# Side-chain swaps in a minibinder against an SRPBCC family protein

The target was an SRPBCC family protein from a Chloroflexota bacterium.

Target sequence: MGRLVEDIHIHAAAEEVFGRIEATGSYGEWLPRCFREVDGADGAFVATLALPLRAEAVRLEPAEVNAAMLHFRAAEGGEAFDSLTWHLNAEGPREVHLELQAVYTPAGGFPGAIFDMLVLRSYRRQALRDALWRLKYVLEGNTPPSEGDPA

Starting binder sequence: MSRRRRLRALQRAERLYEAYQRFRRLAQSLKRQGGLSPSEVERIDRLRRRFRDYVDDEYDREYRRYYRYRRAA

This is the structural model for those sequences.
Amino acid sequence: MGRLVEDIHIHAAAEEVFGRIEATGSYGEWLPRCFREVDGADGAFVATLALPLRAEAVRLEPAEVNAAMLHFRAAEGGEAFDSLTWHLNAEGPREVHLELQAVYTPAGGFPGAIFDMLVLRSYRRQALRDALWRLKYVLEGNTPPSEGDPA
Amino acid sequence: MSRRRRLRALQRAERLYEAYQRFRRLAQSLKRQGGLSPSEVERIDRLRRRFRDYVDDEYDREYRRYYRYRRAA
């Protein structure tokens, strides 16, 4: 079982941040391109997470929500995450600490877990970091950097 | 400038951001313990915000440069 936690500071009101992470229908507007075919509705979302040598289905539905937390659990067929959780801590009027936790099970049993540890985990971590930074750009009124789409 | 050089620069900015996060957690812990005067709390918060703004700017700069060079390479 793998676990990744990434965090970021966002210069926005907690209500703005929570509203944005709750709006799964707009995730495709800001998620990094390693999340492909992003589609969200009714608090749930799906995508394909592109990793080196593999693609993993993302299928997440809300399981627990409160003023400071949005917890997703895997729906049937989800591969990339067993769960995904947003935690918000308001540190001032326009000062939010946002944490994103992913829990996942590497495919392929023990050999797959070793491949994840040596290769895939760093790409999963980068995907989460990119997601947080792109979200920060959007919430702070900036345009996220181009990801070098070749056309 | 090479893509490898850009990646190392981004990784350094990333480690600096992680150092800020450790400082943030320490500062919160000290405030919860209640041993600080109001003026000491204010000074710690000013330092935390200055450190935060510095690491945000550094990461933003290196992030934008990395994606530009990654695409070009």

All structures and outcomes here were predicted by computer rather than measured in an experiment.

## Q28L

The Q28L mutant scored about level with the starting design, which remained the template. Gln28, on binder helix 1, had hydrogen-bonded to target Glu91, whereas leucine made no lasting contact. That bond appeared dispensable, although a new one between binder Arg52 and target His9 may have compensated.

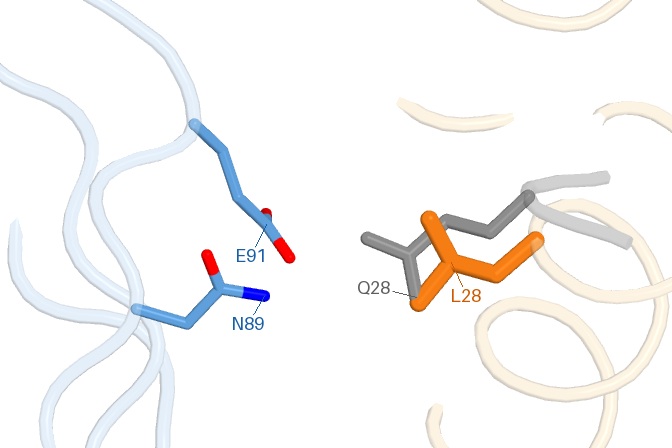
Q28L near target Asn89 and Glu91, with the old side chain gray, the new one orange and target residues blue. Each close-up shows one of several predicted models, with close polar atoms joined by dashes; some don't hold up in repeat predictions, and the text doesn't count them.

## R24T

R24T was predicted to bind more weakly and was dropped. Binder Arg24, on helix 1, had formed a salt bridge with target Glu91 while packing against and hydrogen-bonding to target His97. The mutant could not be placed reliably, perhaps because threonine was too short to reach this patch.

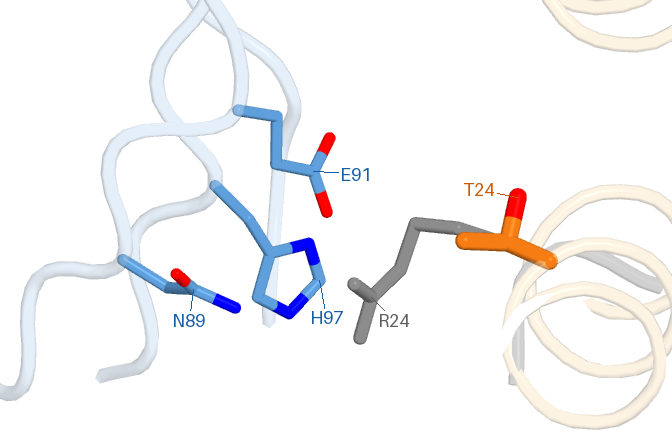
R24T overlaid on the template's pose, beside target Asn89, Glu91 and His97.

## Y17F+R24Y+Y63F

Y17F+R24Y+Y63F scored above the template and replaced it. On binder helix 1, Phe17 kept the packing on target Trp133, exchanged target Ile8 for Arg129 and lost a hydrogen bond to the target's His9 backbone. Binder Tyr24 retained only the packing on target His97. On helix 2, Phe63 stayed against target Tyr137 and Pro145 but gave up contact with target Trp133 and a hydrogen bond to Asp130.

Elsewhere, binder Glu14 moved from target Arg129 to Gln126. Aromatic packing may have suited these sites better than polar groups, which are costly to remove from water, but the result could not be assigned to any one swap.

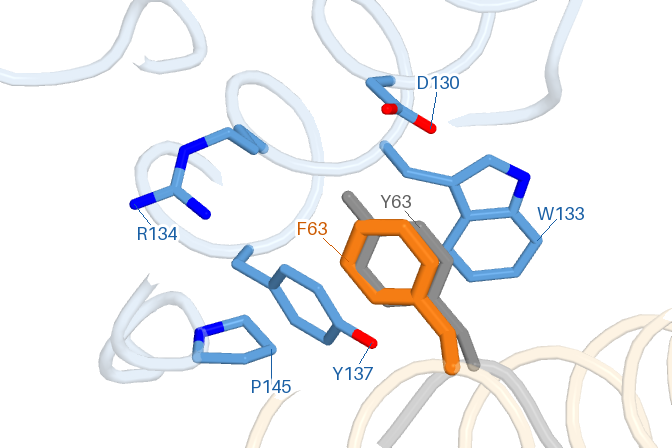
Y63F among target Asp130, Trp133, Arg134, Tyr137 and Pro145.

## E18R+R64Q+R70N

E18R+R64Q+R70N was predicted to destabilize the complex greatly and was discarded. In the template, binder Glu18 (helix 1) paired with target Arg129, and binder Arg64 (helix 2) engaged target Tyr137 and the Thr143 backbone. Binder Arg70 had no regular partner. Repulsion between the new Arg18 and target Arg129 was a plausible cause, but the mutant's placement was uncertain and the swaps were confounded.

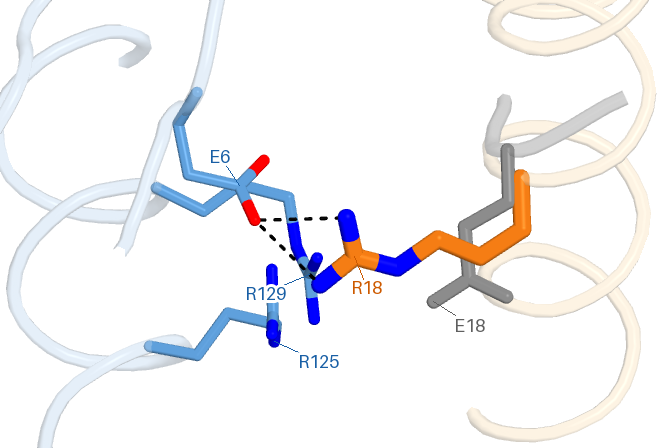
E18R with target Glu6, Arg125 and Arg129.

## E14N

With E14N, the design was predicted to bind much more tightly, and it became the template. On binder helix 1, Glu14 had hydrogen-bonded to target Gln126; Asn14 bonded to target Arg129 as well. Binder Tyr59 also gained a hydrogen bond to target Gln126, and binder Asp60 settled against target Trp133. The shorter, neutral amide, able both to donate and to accept hydrogen bonds, probably fitted this polar site better.

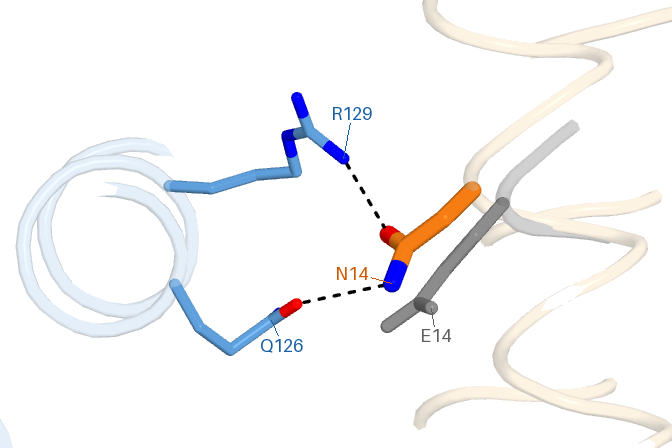
E14N beside target Gln126 and Arg129.

## D60I

D60I scored far below the template and was not kept. On binder helix 2, isoleucine still rested on target Trp133 and Tyr137 but could not reproduce the hydrogen bond from Tyr137's hydroxyl to the aspartate. A salt bridge between binder Arg52 and target Glu91 also disappeared. This aromatic patch seemed to need a polar partner as well as packing.

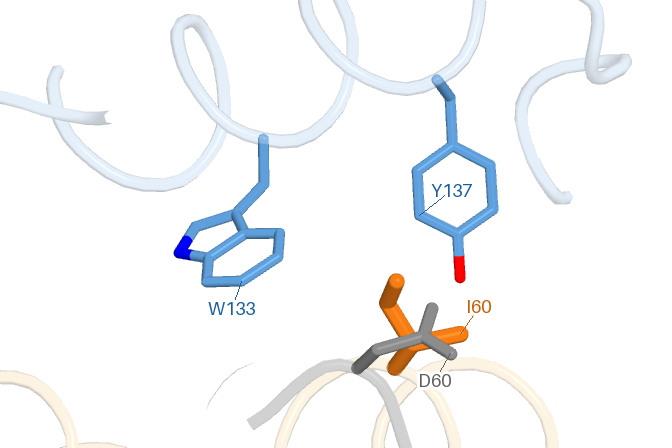
D60I against target Trp133 and Tyr137.

## R52A

The R52A swap was expected to hurt badly, so the template stood. Binder Arg52, on helix 2, had lain against target His9 and hydrogen-bonded to it, while alanine only grazed it. New contacts from binder Tyr20 and Asp53 to target His97 and His11, respectively, apparently could not replace the long side chain.

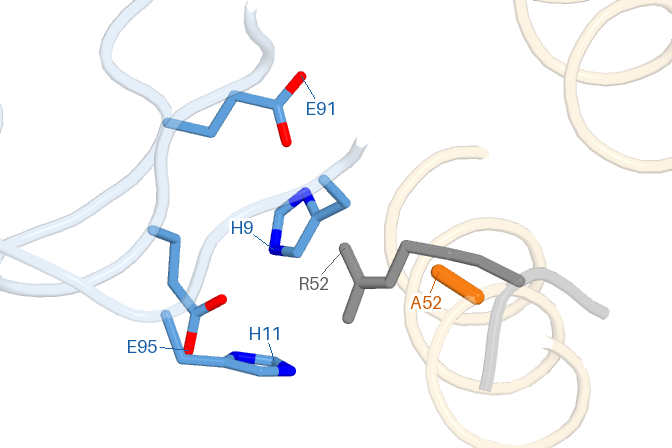
R52A with target His9, His11, Glu91 and Glu95.

## Y67F

Y67F left predicted binding essentially unchanged and was not adopted. The ring on binder helix 2 still packed against target Pro145 and Glu147. The hydroxyl's lost bond to target Asp130 therefore seemed to contribute little.

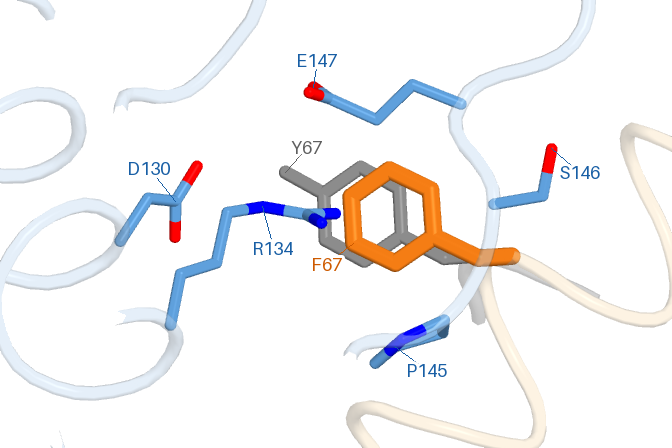
Y67F near target Asp130, Pro145 and Glu147.

## L10F

L10F was predicted to stabilize the complex and was carried forward. Leu10, on binder helix 1, had made no consistent contact, whereas phenylalanine reached target Gln126. The larger ring probably extended the interface at its edge. Meanwhile, the packing of binder Tyr67 shifted from target Glu147 to Asp130.

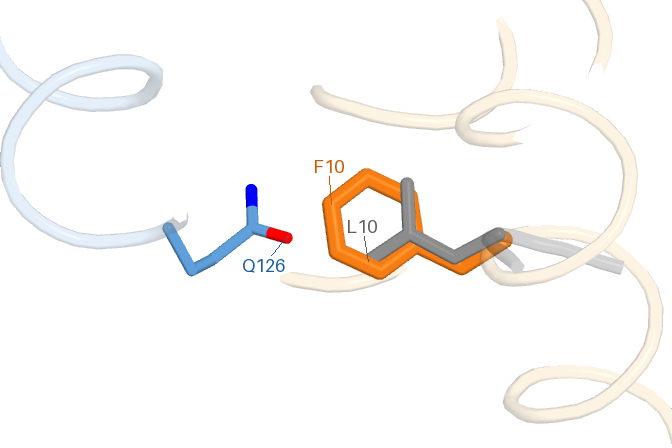
L10F beside target Gln126.

## F17D+Q21N+R64L

The F17D+Q21N+R64L mutant was predicted to bind far more weakly and was set aside. It had no dependable position on the target. In the template, binder Phe17 covered target Arg129 and Trp133, binder Gln21 hydrogen-bonded to target Glu6 and Asp7, and binder Arg64 contacted target Tyr137, Thr143 and Pro145. Burying a charge, shortening the amide or losing arginine's bond to the target backbone could each have contributed.

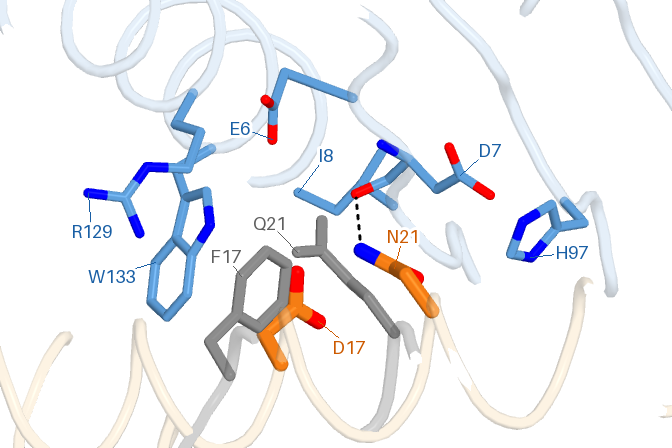
Q21N and F17D with target Glu6, Asp7, Ile8, His97, Arg129 and Trp133.

## E18D+S39G+R71A

E18D+S39G+R71A scored on a par with the template, which was retained. Binder Asp18 preserved the salt bridge to target Arg129 without the packing. On binder helix 2, Ala71 still touched target Ser146 and Glu147 but not Gly148, and position 39 had no steady partner before or after. Shorter side chains seemed tolerable here, unless opposing effects canceled.

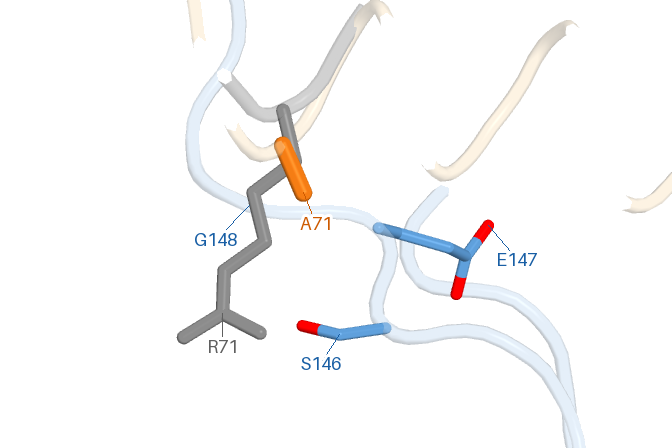
R71A alongside target Ser146, Glu147 and Gly148.

## E18S

E18S was expected neither to help nor to hurt, and the template kept Glu18. Serine replaced the salt bridge and packing on target Arg129 with a hydrogen bond, while binder Gln21 and the backbone of binder Asn14 also bonded to that arginine. A negative charge thus appeared unnecessary when neutral acceptors could serve.

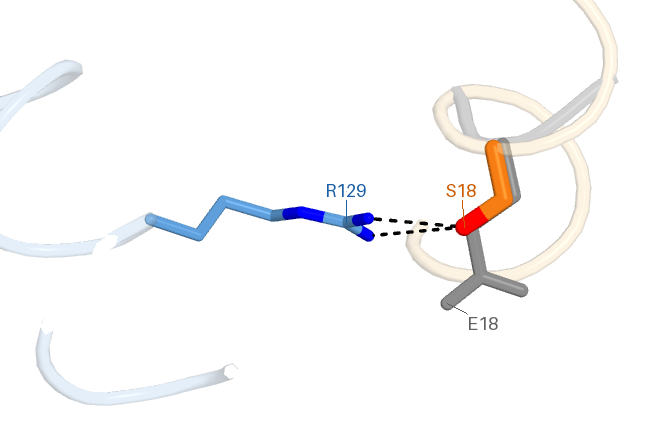
E18S next to target Arg129.

## D56W

D56W was predicted to destabilize the complex severely and was rejected. Binder Asp56, on helix 2, had packed on target Trp133 and formed a salt bridge with Lys136. Tryptophan spread across target Ile8, His9, Trp133 and Lys136 and bonded to the His9 backbone, while binder Arg64 lost target Thr143 and Pro145. The wider contact probably did not repay the missing charge pair and the looser hold on that loop.

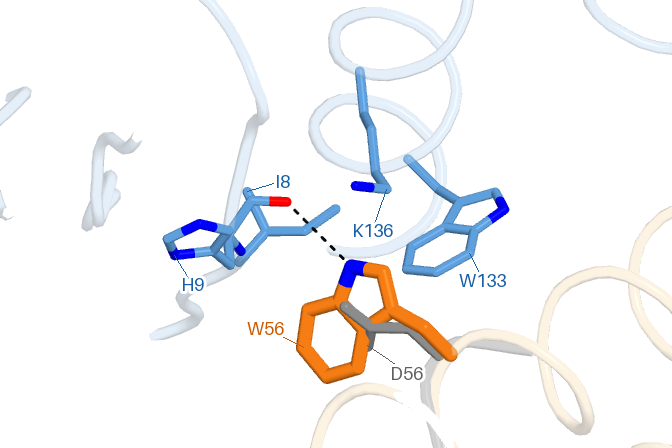
D56W among target Ile8, His9, Trp133 and Lys136.

## S39G

On its own, S39G scored much like the template and was not retained. Neither residue at this site on binder helix 2 engaged the target, consistent with the neutral result.

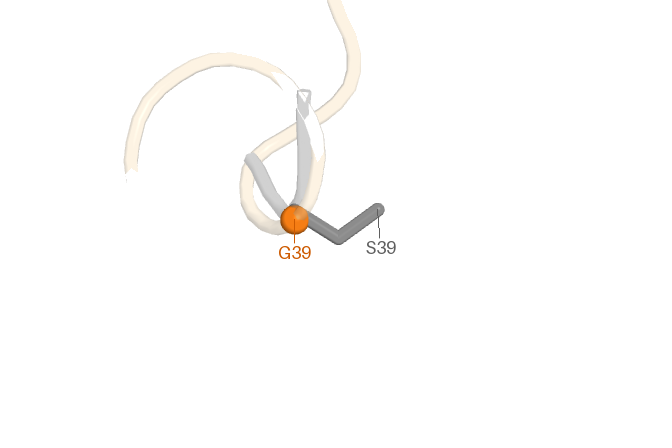
S39G, with no target residue close enough to draw.

## R25L

R25L scored far below the template, which stayed in place. Binder Arg25, on helix 1, had only brushed target Asp7, and leucine found no partner. The distant bond from binder Arg64 to the target's Thr143 backbone was also lost. These contacts did not explain so large a drop, though longer-range attraction to the acidic patch may have mattered.

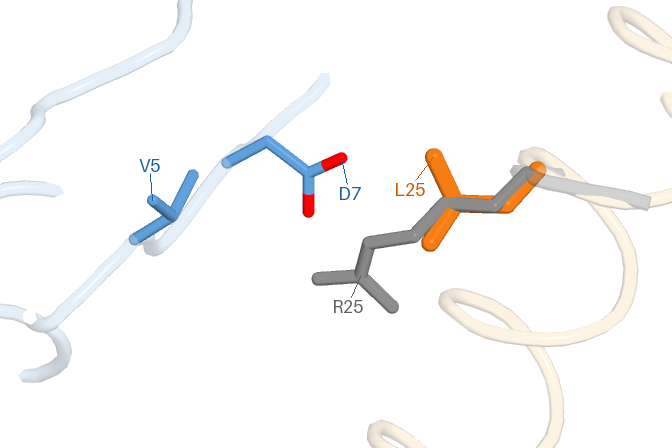
R25L near target Val5 and Asp7.

## Y24R

Y24R, a return to the starting residue, was expected to hurt substantially and was dropped. Binder Tyr24 had rested against target His97, but with arginine no reliable arrangement emerged. This single swap showed that tyrosine was favored in this template, plausibly because its ring packed better on the histidine.

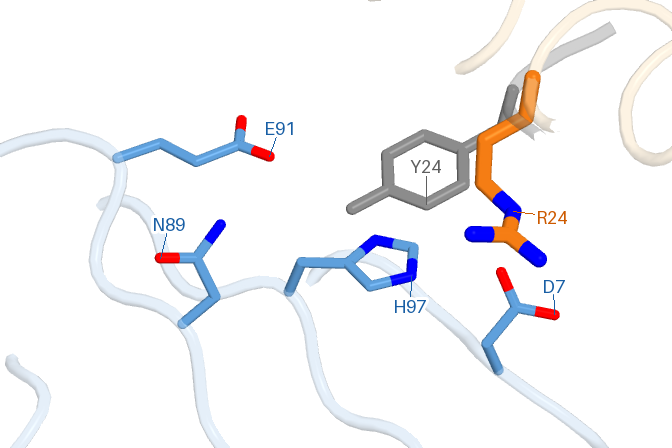
Y24R overlaid on the template's pose, beside target Asp7, Asn89, Glu91 and His97.

## The final design and what the predictions favored

The best design carried L10F+E14N+Y17F+R24Y+Y63F. It was predicted to bind far more tightly than the start, with a confidently modelled interface.

Final binder sequence: MSRRRRLRAFQRANRLFEAYQRFYRLAQSLKRQGGLSPSEVERIDRLRRRFRDYVDDEYDREFRRYYRYRRAA

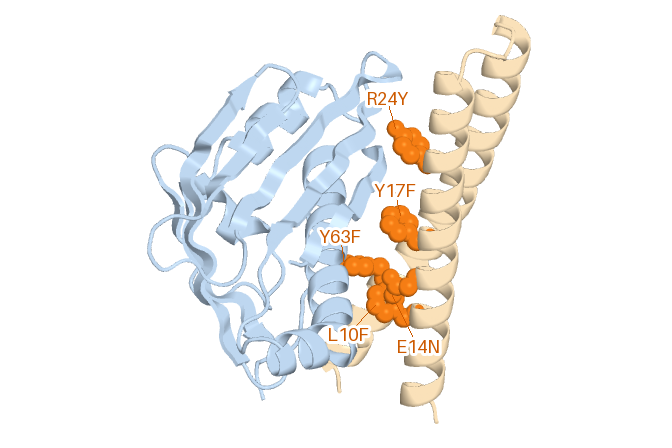
The final complex, with the target pale blue, the binder pale orange and side chains that differ from the start as orange spheres.

On binder helix 1, the predictions favored aromatic rings at positions 10 and 24, facing target Gln126 and His97, and a short neutral amide at 14 linking target Gln126 and Arg129. Binder Phe17 on target Trp133 and binder Gln21 on target Glu6 and Asp7 completed this face, though neither was tested alone.

On helix 2, they favored arginine at 52 against target His9, and aspartates at 56 and 60 flanking target Trp133 and bonding to Lys136 and Tyr137. Binder Tyr59, Phe63, Arg64 and a ring at 67 covered the same target helix and the following loop, but their separate contributions were unresolved.

Binder positions 28, 39 and 71 tolerated the swaps tried, and 18 accepted smaller acidic or polar residues. The predictions argued against hydrophobic replacements at 25, 56 and 60, truncation at 52, and threonine or arginine at 24. Less certainly, they also disfavored an acid at 17 or a positive charge at 18.